Substitutions in a nanobody against a Staphylococcus xylosus protein

The target was a substrate-binding domain-containing protein from Staphylococcus xylosus.

Target sequence: MKEKIYVVSKPPIDITDLPHLPRIYYNTDTSLNKLIDDWWIGKFIEPPSITINADNMETSKEFVQNGLGFSILPGILLRDDDNLSKIPCLDQQGNYIIRNTHMILKEQYLNNTVVRAFYNFMKEVNLEF

Starting nanobody, numbered sequentially rather than by an antibody scheme: QVQLVESGGGLVQAGGSLRLSCAASGSTSSIDIMGWYRQAPGKERELVAAINIVEGTTYYADSVKGRFTISRDNAKNTVYLQMNSLKPEDTAVYYCAAFKMRPAGLYWGQGTQVTVSS

Backbone model:
Amino acid sequence: MKEKIYVVSKPPIDITDLPHLPRIYYNTDTSLNKLIDDWWIGKFIEPPSITINADNMETSKEFVQNGLGFSILPGILLRDDDNLSKIPCLDQQGNYIIRNTHMILKEQYLNNTVVRAFYNFMKEVNLEF
Amino acid sequence: QVQLVESGGGLVQAGGSLRLSCAASGSTSSIDIMGWYRQAPGKERELVAAINIVEGTTYYADSVKGRFTISRDNAKNTVYLQMNSLKPEDTAVYYCAAFKMRPAGLYWGQGTQVTVSS
């Protein structure tokens, strides 16, 4: 499962200004943290201007929706009706930075018919966010 | 907790050279960027040079490009600023800084005075 990462803000912003704009920060799993942090370090030499530390990415999105700053969020969290500006995070070659998510299920869960059906469905779906 | 200790500042004639050192201690394994800022009297602190600790990529302010060189030692706990062809406008307090992404933090040294006389 692959998903894009976005800079998200209520008013549109210029991505080159990000180190000087209020950033809403959050912690999540290690792989997503590293993906976002490596993108920032590779794009900007300056530290972010962190004004709020949110408990999670969902709360960070709520703070963005209330105009308190920008955040960097995975596409799965974003809906077209959120009324937010989103700019995809690109590497130095102009390619999307992509979060790869692997579905890991223990064998005991696959003995459940509902869980097995969901697992087989997710294996066949190529989702882009 | 990161502690930064600067050394190497002083008084030098225009056209001369100085080498600043900054030794980091404490929780240094998660430092992402180290660099040098400077602040002249009555002015705001400005970024002079920075280095990505892992990748070694460097940045320089336009005003020092070609004259200053930032480097790191093999242990990556110490950074240096070699300052050549010094000018009176380089006169400032020079601060070492270390930047972490997680938890986000910006750490400062005590500053070292560099004075360039004409």

All structures and outcomes here were computed, with each verdict resting on how a modelled interface scored rather than on an experiment.

The first mutant changed the nanobody's Ile33 to Val in CDR1 and Phe99 to Trp in CDR3. Ile33 had rested against target Ile41, and Phe99 against target Glu46 and Pro47. Predicted affinity was essentially unchanged, and the starting sequence remained the working design. Both new side chains kept the same partners, so the larger ring apparently found nothing more to hold.

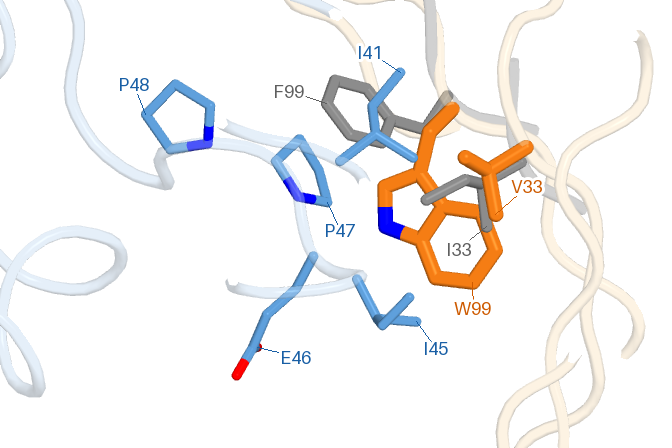
Phe99 to Trp and Ile33 to Val near target Ile41, Ile45, Glu46 and Pro47, with old side chains gray, new ones orange and target residues blue. These views use one predicted model apiece and draw its polar contacts as dashes; the text counts only contacts that most of the models share.

The second mutant paired Ile33 to Val with Arg102 to Glu in CDR3. Arg102 had formed a salt bridge with target Asp37, hydrogen-bonded to target Asn33 and lain against target Tyr25, though close to the target's like-charged Arg23. Predicted binding was far weaker, and the model could not place the nanobody reliably. Since Val33 had just been tolerated, the likelier cause was glutamate, which would turn attraction to Asp37 into repulsion.

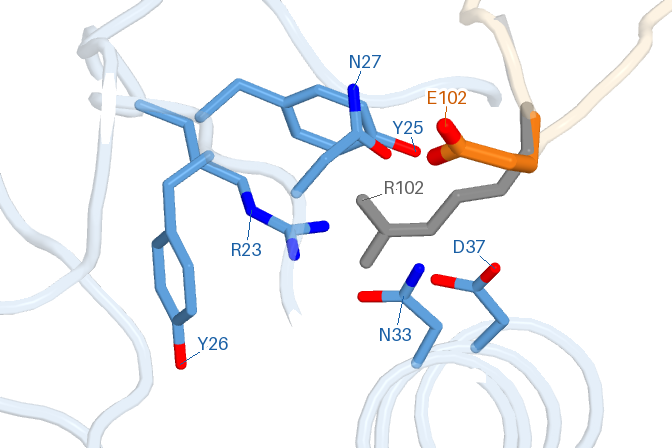
Arg102 to Glu, overlaid on the earlier pose, with target Arg23, Tyr25, Asn33 and Asp37.

Next, Ile33 to Val and Phe99 to Trp were joined by Leu106 to Tyr, at a CDR3 position that had touched target Pro47. Predicted affinity was much higher, and all three substitutions entered the working design. Tyr106 kept the Pro47 contact and hydrogen-bonded to the backbone of target Pro48. Trp99 now also reached target Ile41 and Ile45, bonding to the latter's backbone, while Val33 shifted onto Ile45. Only Tyr106 distinguished this mutant from the first, so it made the difference in this background, perhaps by anchoring the loop where the tryptophan could fit more fully.

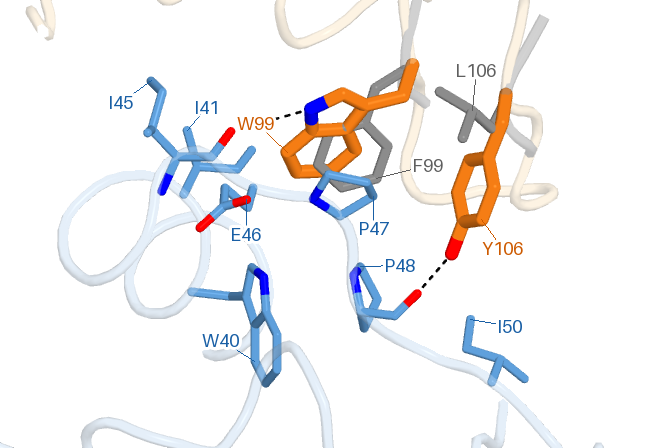
Phe99 to Trp and Leu106 to Tyr beside target Ile41, Ile45, Glu46, Pro47 and Pro48.

The fourth mutant carried Tyr59 to Ser in CDR2 and Tyr106 to His. Tyr59 had leaned on target Ile45, while Tyr106 held target Pro47 and Pro48. The pair was far inferior to the working design by the score. Ser59 still touched Ile45 and His106 still touched Pro47, but the bond to Pro48 vanished, and Trp99 lost its hold on Ile45. Histidine was probably too short to stand in for the tyrosine hydroxyl, although the smaller residue at 59 may also have contributed.

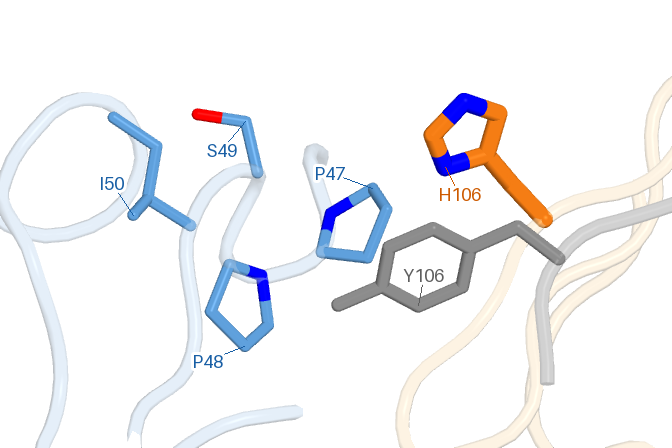
Tyr106 to His beside target Pro47, Pro48, Ser49 and Ile50.

Ile51 to Leu, Tyr59 to Phe and Tyr106 to Leu came next. Ile51, in CDR2, had no consistent partner, whereas the tyrosines met target Ile45 and the Pro47–Pro48 pair, respectively. Together they were expected to reduce affinity sharply. Phe59 and Leu106 preserved the packing, but leucine could not bond to Pro48. Trp99 and Arg102 also lost their bonds to the backbone of target Ile45 and Tyr26, consistent with Tyr106 steadying the whole loop.

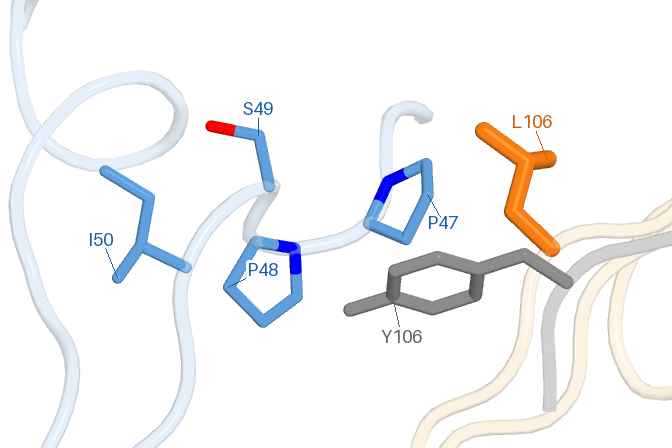
Tyr106 to Leu with target Pro47 through Ile50.

The sixth mutant combined Ile51 to Leu, Trp99 to Tyr and Arg102 to Lys. Ile51 made no lasting contact, and Trp99 covered target Ile41 and Ile45 through Pro47. In the working design, Arg102 bonded to target Asn27 and the Tyr26 backbone as well as Asn33 and Asp37. Predicted affinity was much lower, with no dependable pose. Conservative swaps can still remove a lot: tyrosine offers less surface than tryptophan, and lysine keeps arginine's charge without its broad array of hydrogen-bond donors. Either could have mattered.

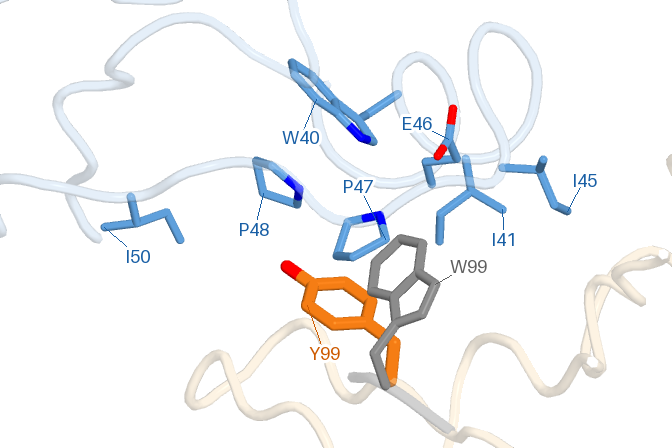
Trp99 to Tyr, superimposed on the earlier pose, near target Ile41, Ile45, Glu46 and Pro47.

Another mutant rewrote CDR3 with Trp99 to Leu, Met101 to Arg and Arg102 to Pro. Between Trp99 on target Ile45 and Arg102 on target Asp37, Met101 had nestled against target Tyr25, Asp37, Trp40 and Pro48 and made a backbone hydrogen bond to Tyr25. Predicted binding weakened greatly, and no convincing complex emerged. Removing a large ring, putting a charge on a mostly nonpolar patch and giving up the salt bridge were all plausible causes.

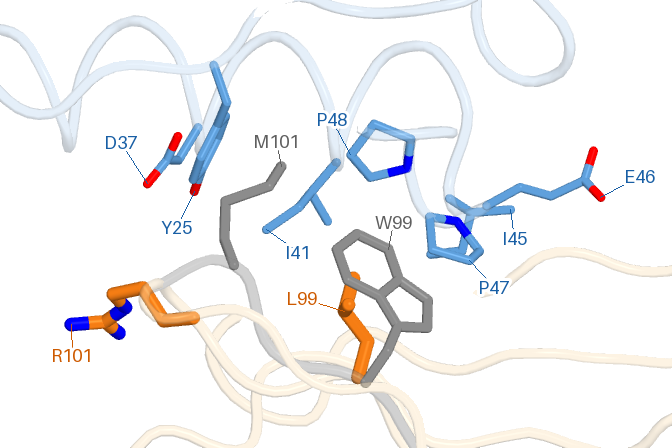
Met101 to Arg and Trp99 to Leu, laid onto the earlier pose, with target Tyr25, Asp37, Ile45 and Pro48.

The eighth mutant made Ala50 to Trp in CDR2, Met101 to Gln and Tyr106 to Val. The old residues had touched target Ile45, the patch around Trp40, and Pro47 and Pro48, respectively. By the score it was greatly inferior, and its position on the target was uncertain. Tryptophan may have crowded Ile45, glutamine is more polar than methionine, and valine has no hydroxyl to offer Pro48.

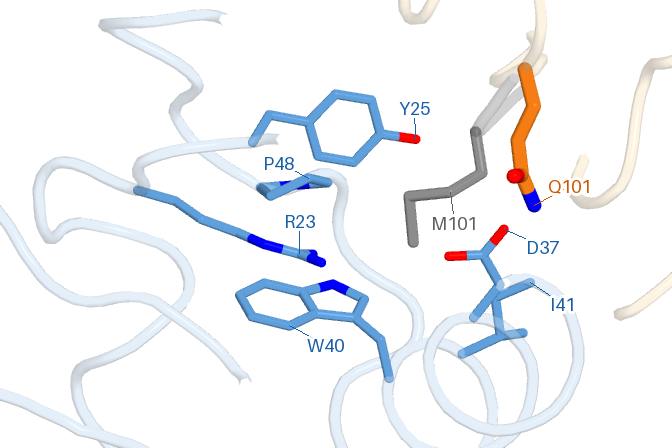
Met101 to Gln, overlaid on the earlier pose, near target Tyr25, Asp37, Trp40 and Pro48.

Tyr59 to Arg and Arg102 to His then altered a contact with target Ile45 and the polar network around target Asp37. Predicted affinity was far lower. Arg59 stayed on Ile45 and added hydrogen bonds to the backbone of target Ile41, Gly42 and Phe44. His102 still touched Tyr25 and bonded to Asp37, but the salt bridge and the bonds to Tyr26, Asn27 and Asn33 were gone, as was Met101's bond to Tyr25. New bonds from CDR2 apparently could not repay those losses.

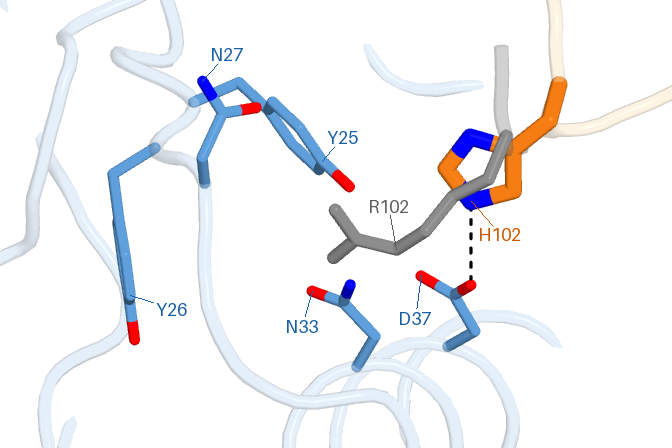
Arg102 to His among target Tyr25, Tyr26, Asn27, Asn33 and Asp37.

The tenth mutant took Val33, which lay on target Ile45, back to Ile, and changed Tyr106, the partner of target Pro47 and Pro48, to His. Much weaker binding was predicted. Ile33 returned to target Ile41, and the nanobody's framework Tyr37 gained a hydrogen bond to target Glu46, but His106 again missed the Pro48 backbone. That loss in both histidine mutants pointed toward position 106, although neither changed it alone.

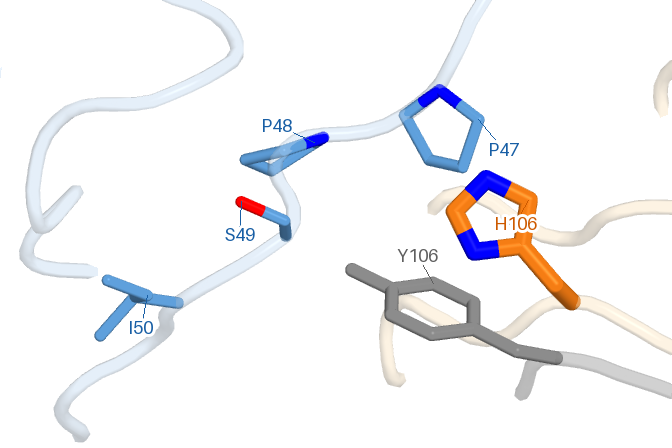
Tyr106 to His near target Pro47, Pro48 and Ile50.

Tyr59 to Thr and Trp99 to Asn followed, replacing two aromatic residues that both packed against target Ile45. These were expected to reduce affinity severely, and the model settled on no trustworthy arrangement. Small polar side chains would probably have left much of the nonpolar surface of Ile41, Ile45 and Pro47 uncovered.

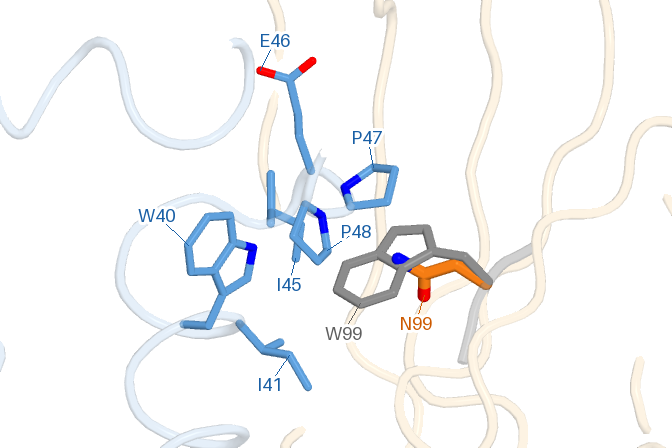
Trp99 to Asn, superimposed on the earlier pose, with target Ile41, Ile45, Glu46 and Pro47.

The twelfth mutant carried Val33 to Glu and Tyr59 to Phe, both at contacts with target Ile45, plus Arg102 to Leu at the salt bridge to target Asp37. Predicted binding was far weaker, leaving no reliable structure to inspect. The chemistry looked mismatched in both directions, with a charge introduced beside a hydrophobic residue and a hydrocarbon among polar ones.

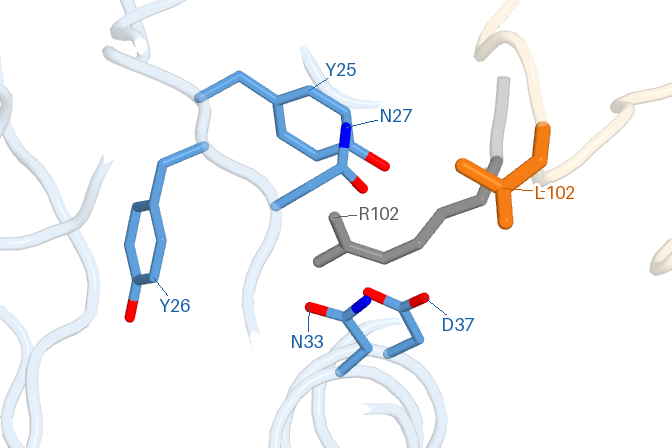
Arg102 to Leu, laid onto the earlier pose, near target Tyr25, Asn27, Asn33 and Asp37.

Val33 to Thr, Asn52 to Asp in CDR2 and Arg102 to Thr were tried together. Val33 had touched target Ile45, Asn52 target Ile41, and Arg102 the cluster around target Asp37. The mutant was markedly inferior by the score, and its pose was unresolved. Threonine at 102 presumably lacked the reach and charge for that cluster, while the other substitutions added polarity or charge next to the target's isoleucines.

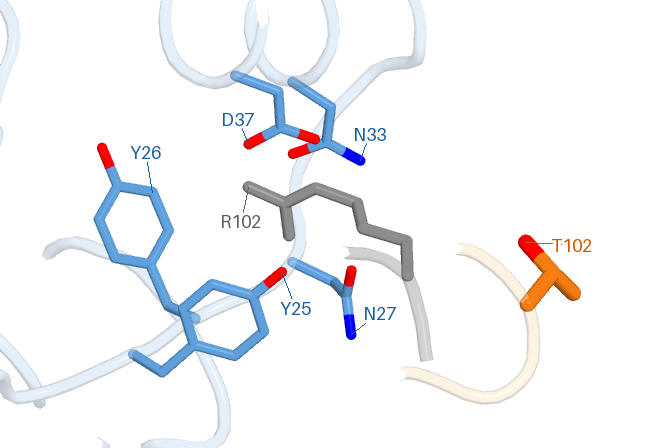
Arg102 to Thr, overlaid on the earlier pose, with target Tyr25, Asn27, Asn33 and Asp37.

The fourteenth mutant changed Lys100 to Arg and Ala104 to Ile, both in CDR3. Lys100 had no persistent target contact, and Ala104 only grazed target Ile50. Predicted affinity was higher, and both substitutions joined the working design. Ile104 packed against target Pro48 and Ile50, while Arg100 still had no regular partner. Trp99 also reached Pro48, and new hydrogen bonds linked Arg102 to target Tyr25 and the nanobody's Tyr37 to target Glu46. Fuller nonpolar packing at 104 was the likelier explanation, though the substitutions were never separated.

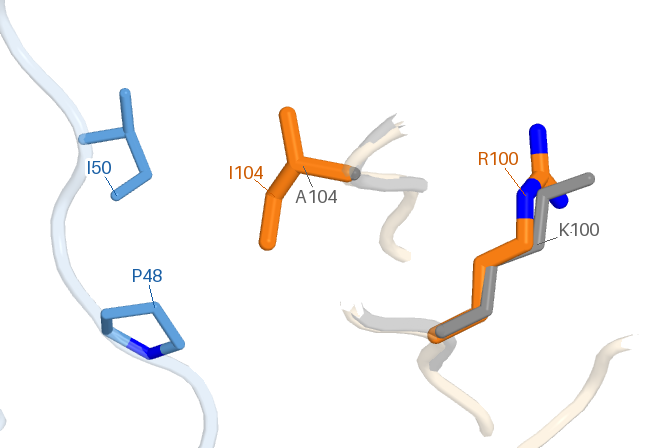
Ala104 to Ile and Lys100 to Arg, shown with target Pro48 and Ile50.

On this background came Tyr59 to Phe, Arg102 to Lys and Tyr106 to Glu, at the contacts with target Ile45, the Asp37 cluster and the Pro47–Pro48 pair. Predicted affinity was much lower, and the docking was uncertain. Lysine again may have been unable to reproduce arginine's bonds, and glutamate offered neither a ring for Pro47 nor a donor for the Pro48 backbone.

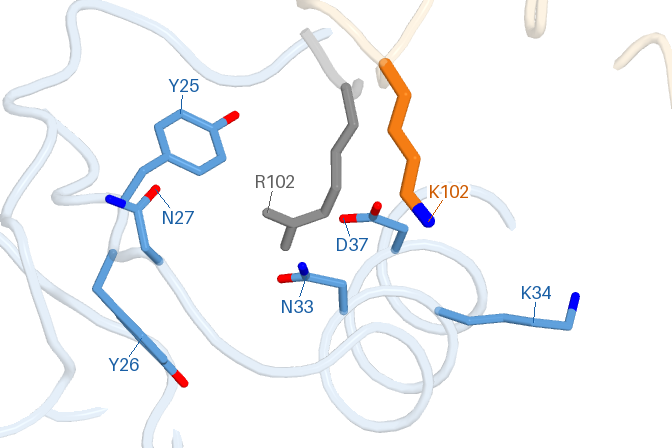
Arg102 to Lys near target Tyr25, Tyr26, Asn27, Asn33 and Asp37.

Asp32 to Gly in CDR1 and Tyr59 to Asp replaced residues resting on target Ile41 and Ile45, respectively. The pair was expected to reduce affinity greatly, and no credible pose was found. Glycine removed a side chain, and aspartate put a charge beside Ile45. Because CDR3 was untouched, the result suggested that the other loops' packing mattered too.

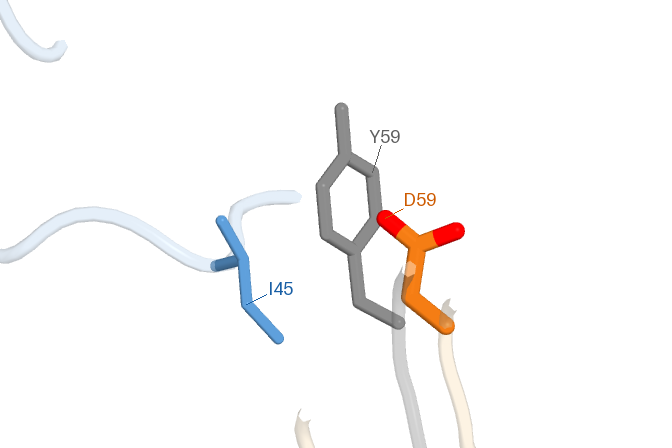
Tyr59 to Asp beside target Ile45.

Met101 to Asn and Arg102 to Thr changed the neighbours that together had covered target Tyr25, Asp37 and Trp40. Predicted binding was much weaker, without a well-defined complex. The shorter, neutral side chains probably gave up both the nonpolar packing and the salt bridge.

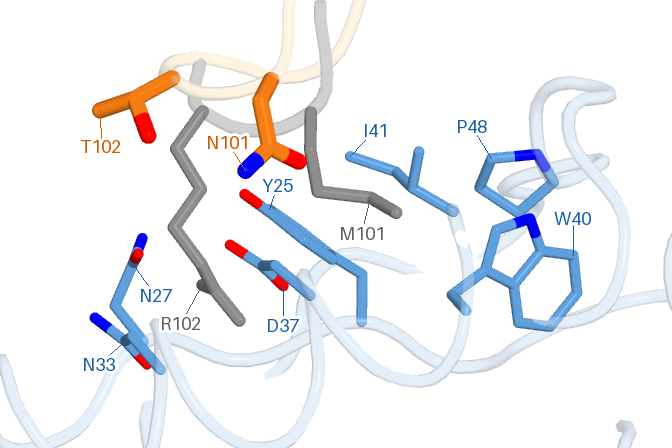
Arg102 to Thr and Met101 to Asn, superimposed on the earlier pose, with target Tyr25, Asn33, Asp37 and Trp40.

The eighteenth mutant combined Arg102 to Pro and Tyr106 to Leu, replacing the partners of target Asp37 and Pro48. It was far inferior by the score and could not be placed with confidence. Neither new side chain could donate a hydrogen bond, and proline may also have distorted the loop.

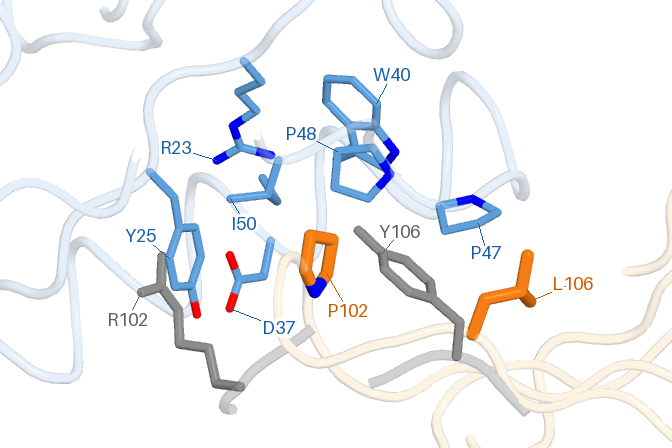
Arg102 to Pro and Tyr106 to Leu, laid onto the earlier pose, near target Tyr25, Asp37, Pro47 and Pro48.

The best design overall was the fourteenth mutant, which carried Ile33 to Val, Phe99 to Trp, Lys100 to Arg, Ala104 to Ile and Leu106 to Tyr. Its interface was modelled with confidence, and its predicted affinity was far higher than that of the starting nanobody.

Final sequence: QVQLVESGGGLVQAGGSLRLSCAASGSTSSIDVMGWYRQAPGKERELVAAINIVEGTTYYADSVKGRFTISRDNAKNTVYLQMNSLKPEDTAVYYCAAWRMRPIGYYWGQGTQVTVSS

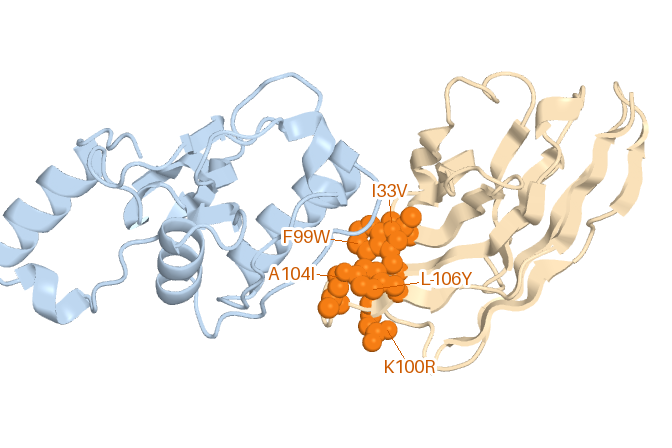
The whole final complex, with the target pale blue, the nanobody pale orange and side chains that differ from the start as orange spheres.

For this target, the predictions favored an interface carried mainly by CDR3. Along the target's loop from Ile45 to Ile50, they favored large side chains that pair packing with a hydrogen bond to the backbone: the nanobody's Trp99 at Ile45 and Tyr106 at Pro47 and Pro48, with hydrophobic Ile104 alongside. They also favored flexible, nonpolar Met101 against target Tyr25 and Trp40, and Arg102 to pair with target Asp37 and bond to the surrounding polar groups. The nanobody's Val33, Ala50 and Tyr59 completed the cover over target Ile45.

The predictions argued against replacing Arg102, even with lysine, against losing tyrosine at 106, and against smaller or more polar residues at 59, 99 and 101. Every mutant changed several positions, so these preferences were inferred from combinations, with the most direct support for Tyr106 in the company of Val33 and Trp99.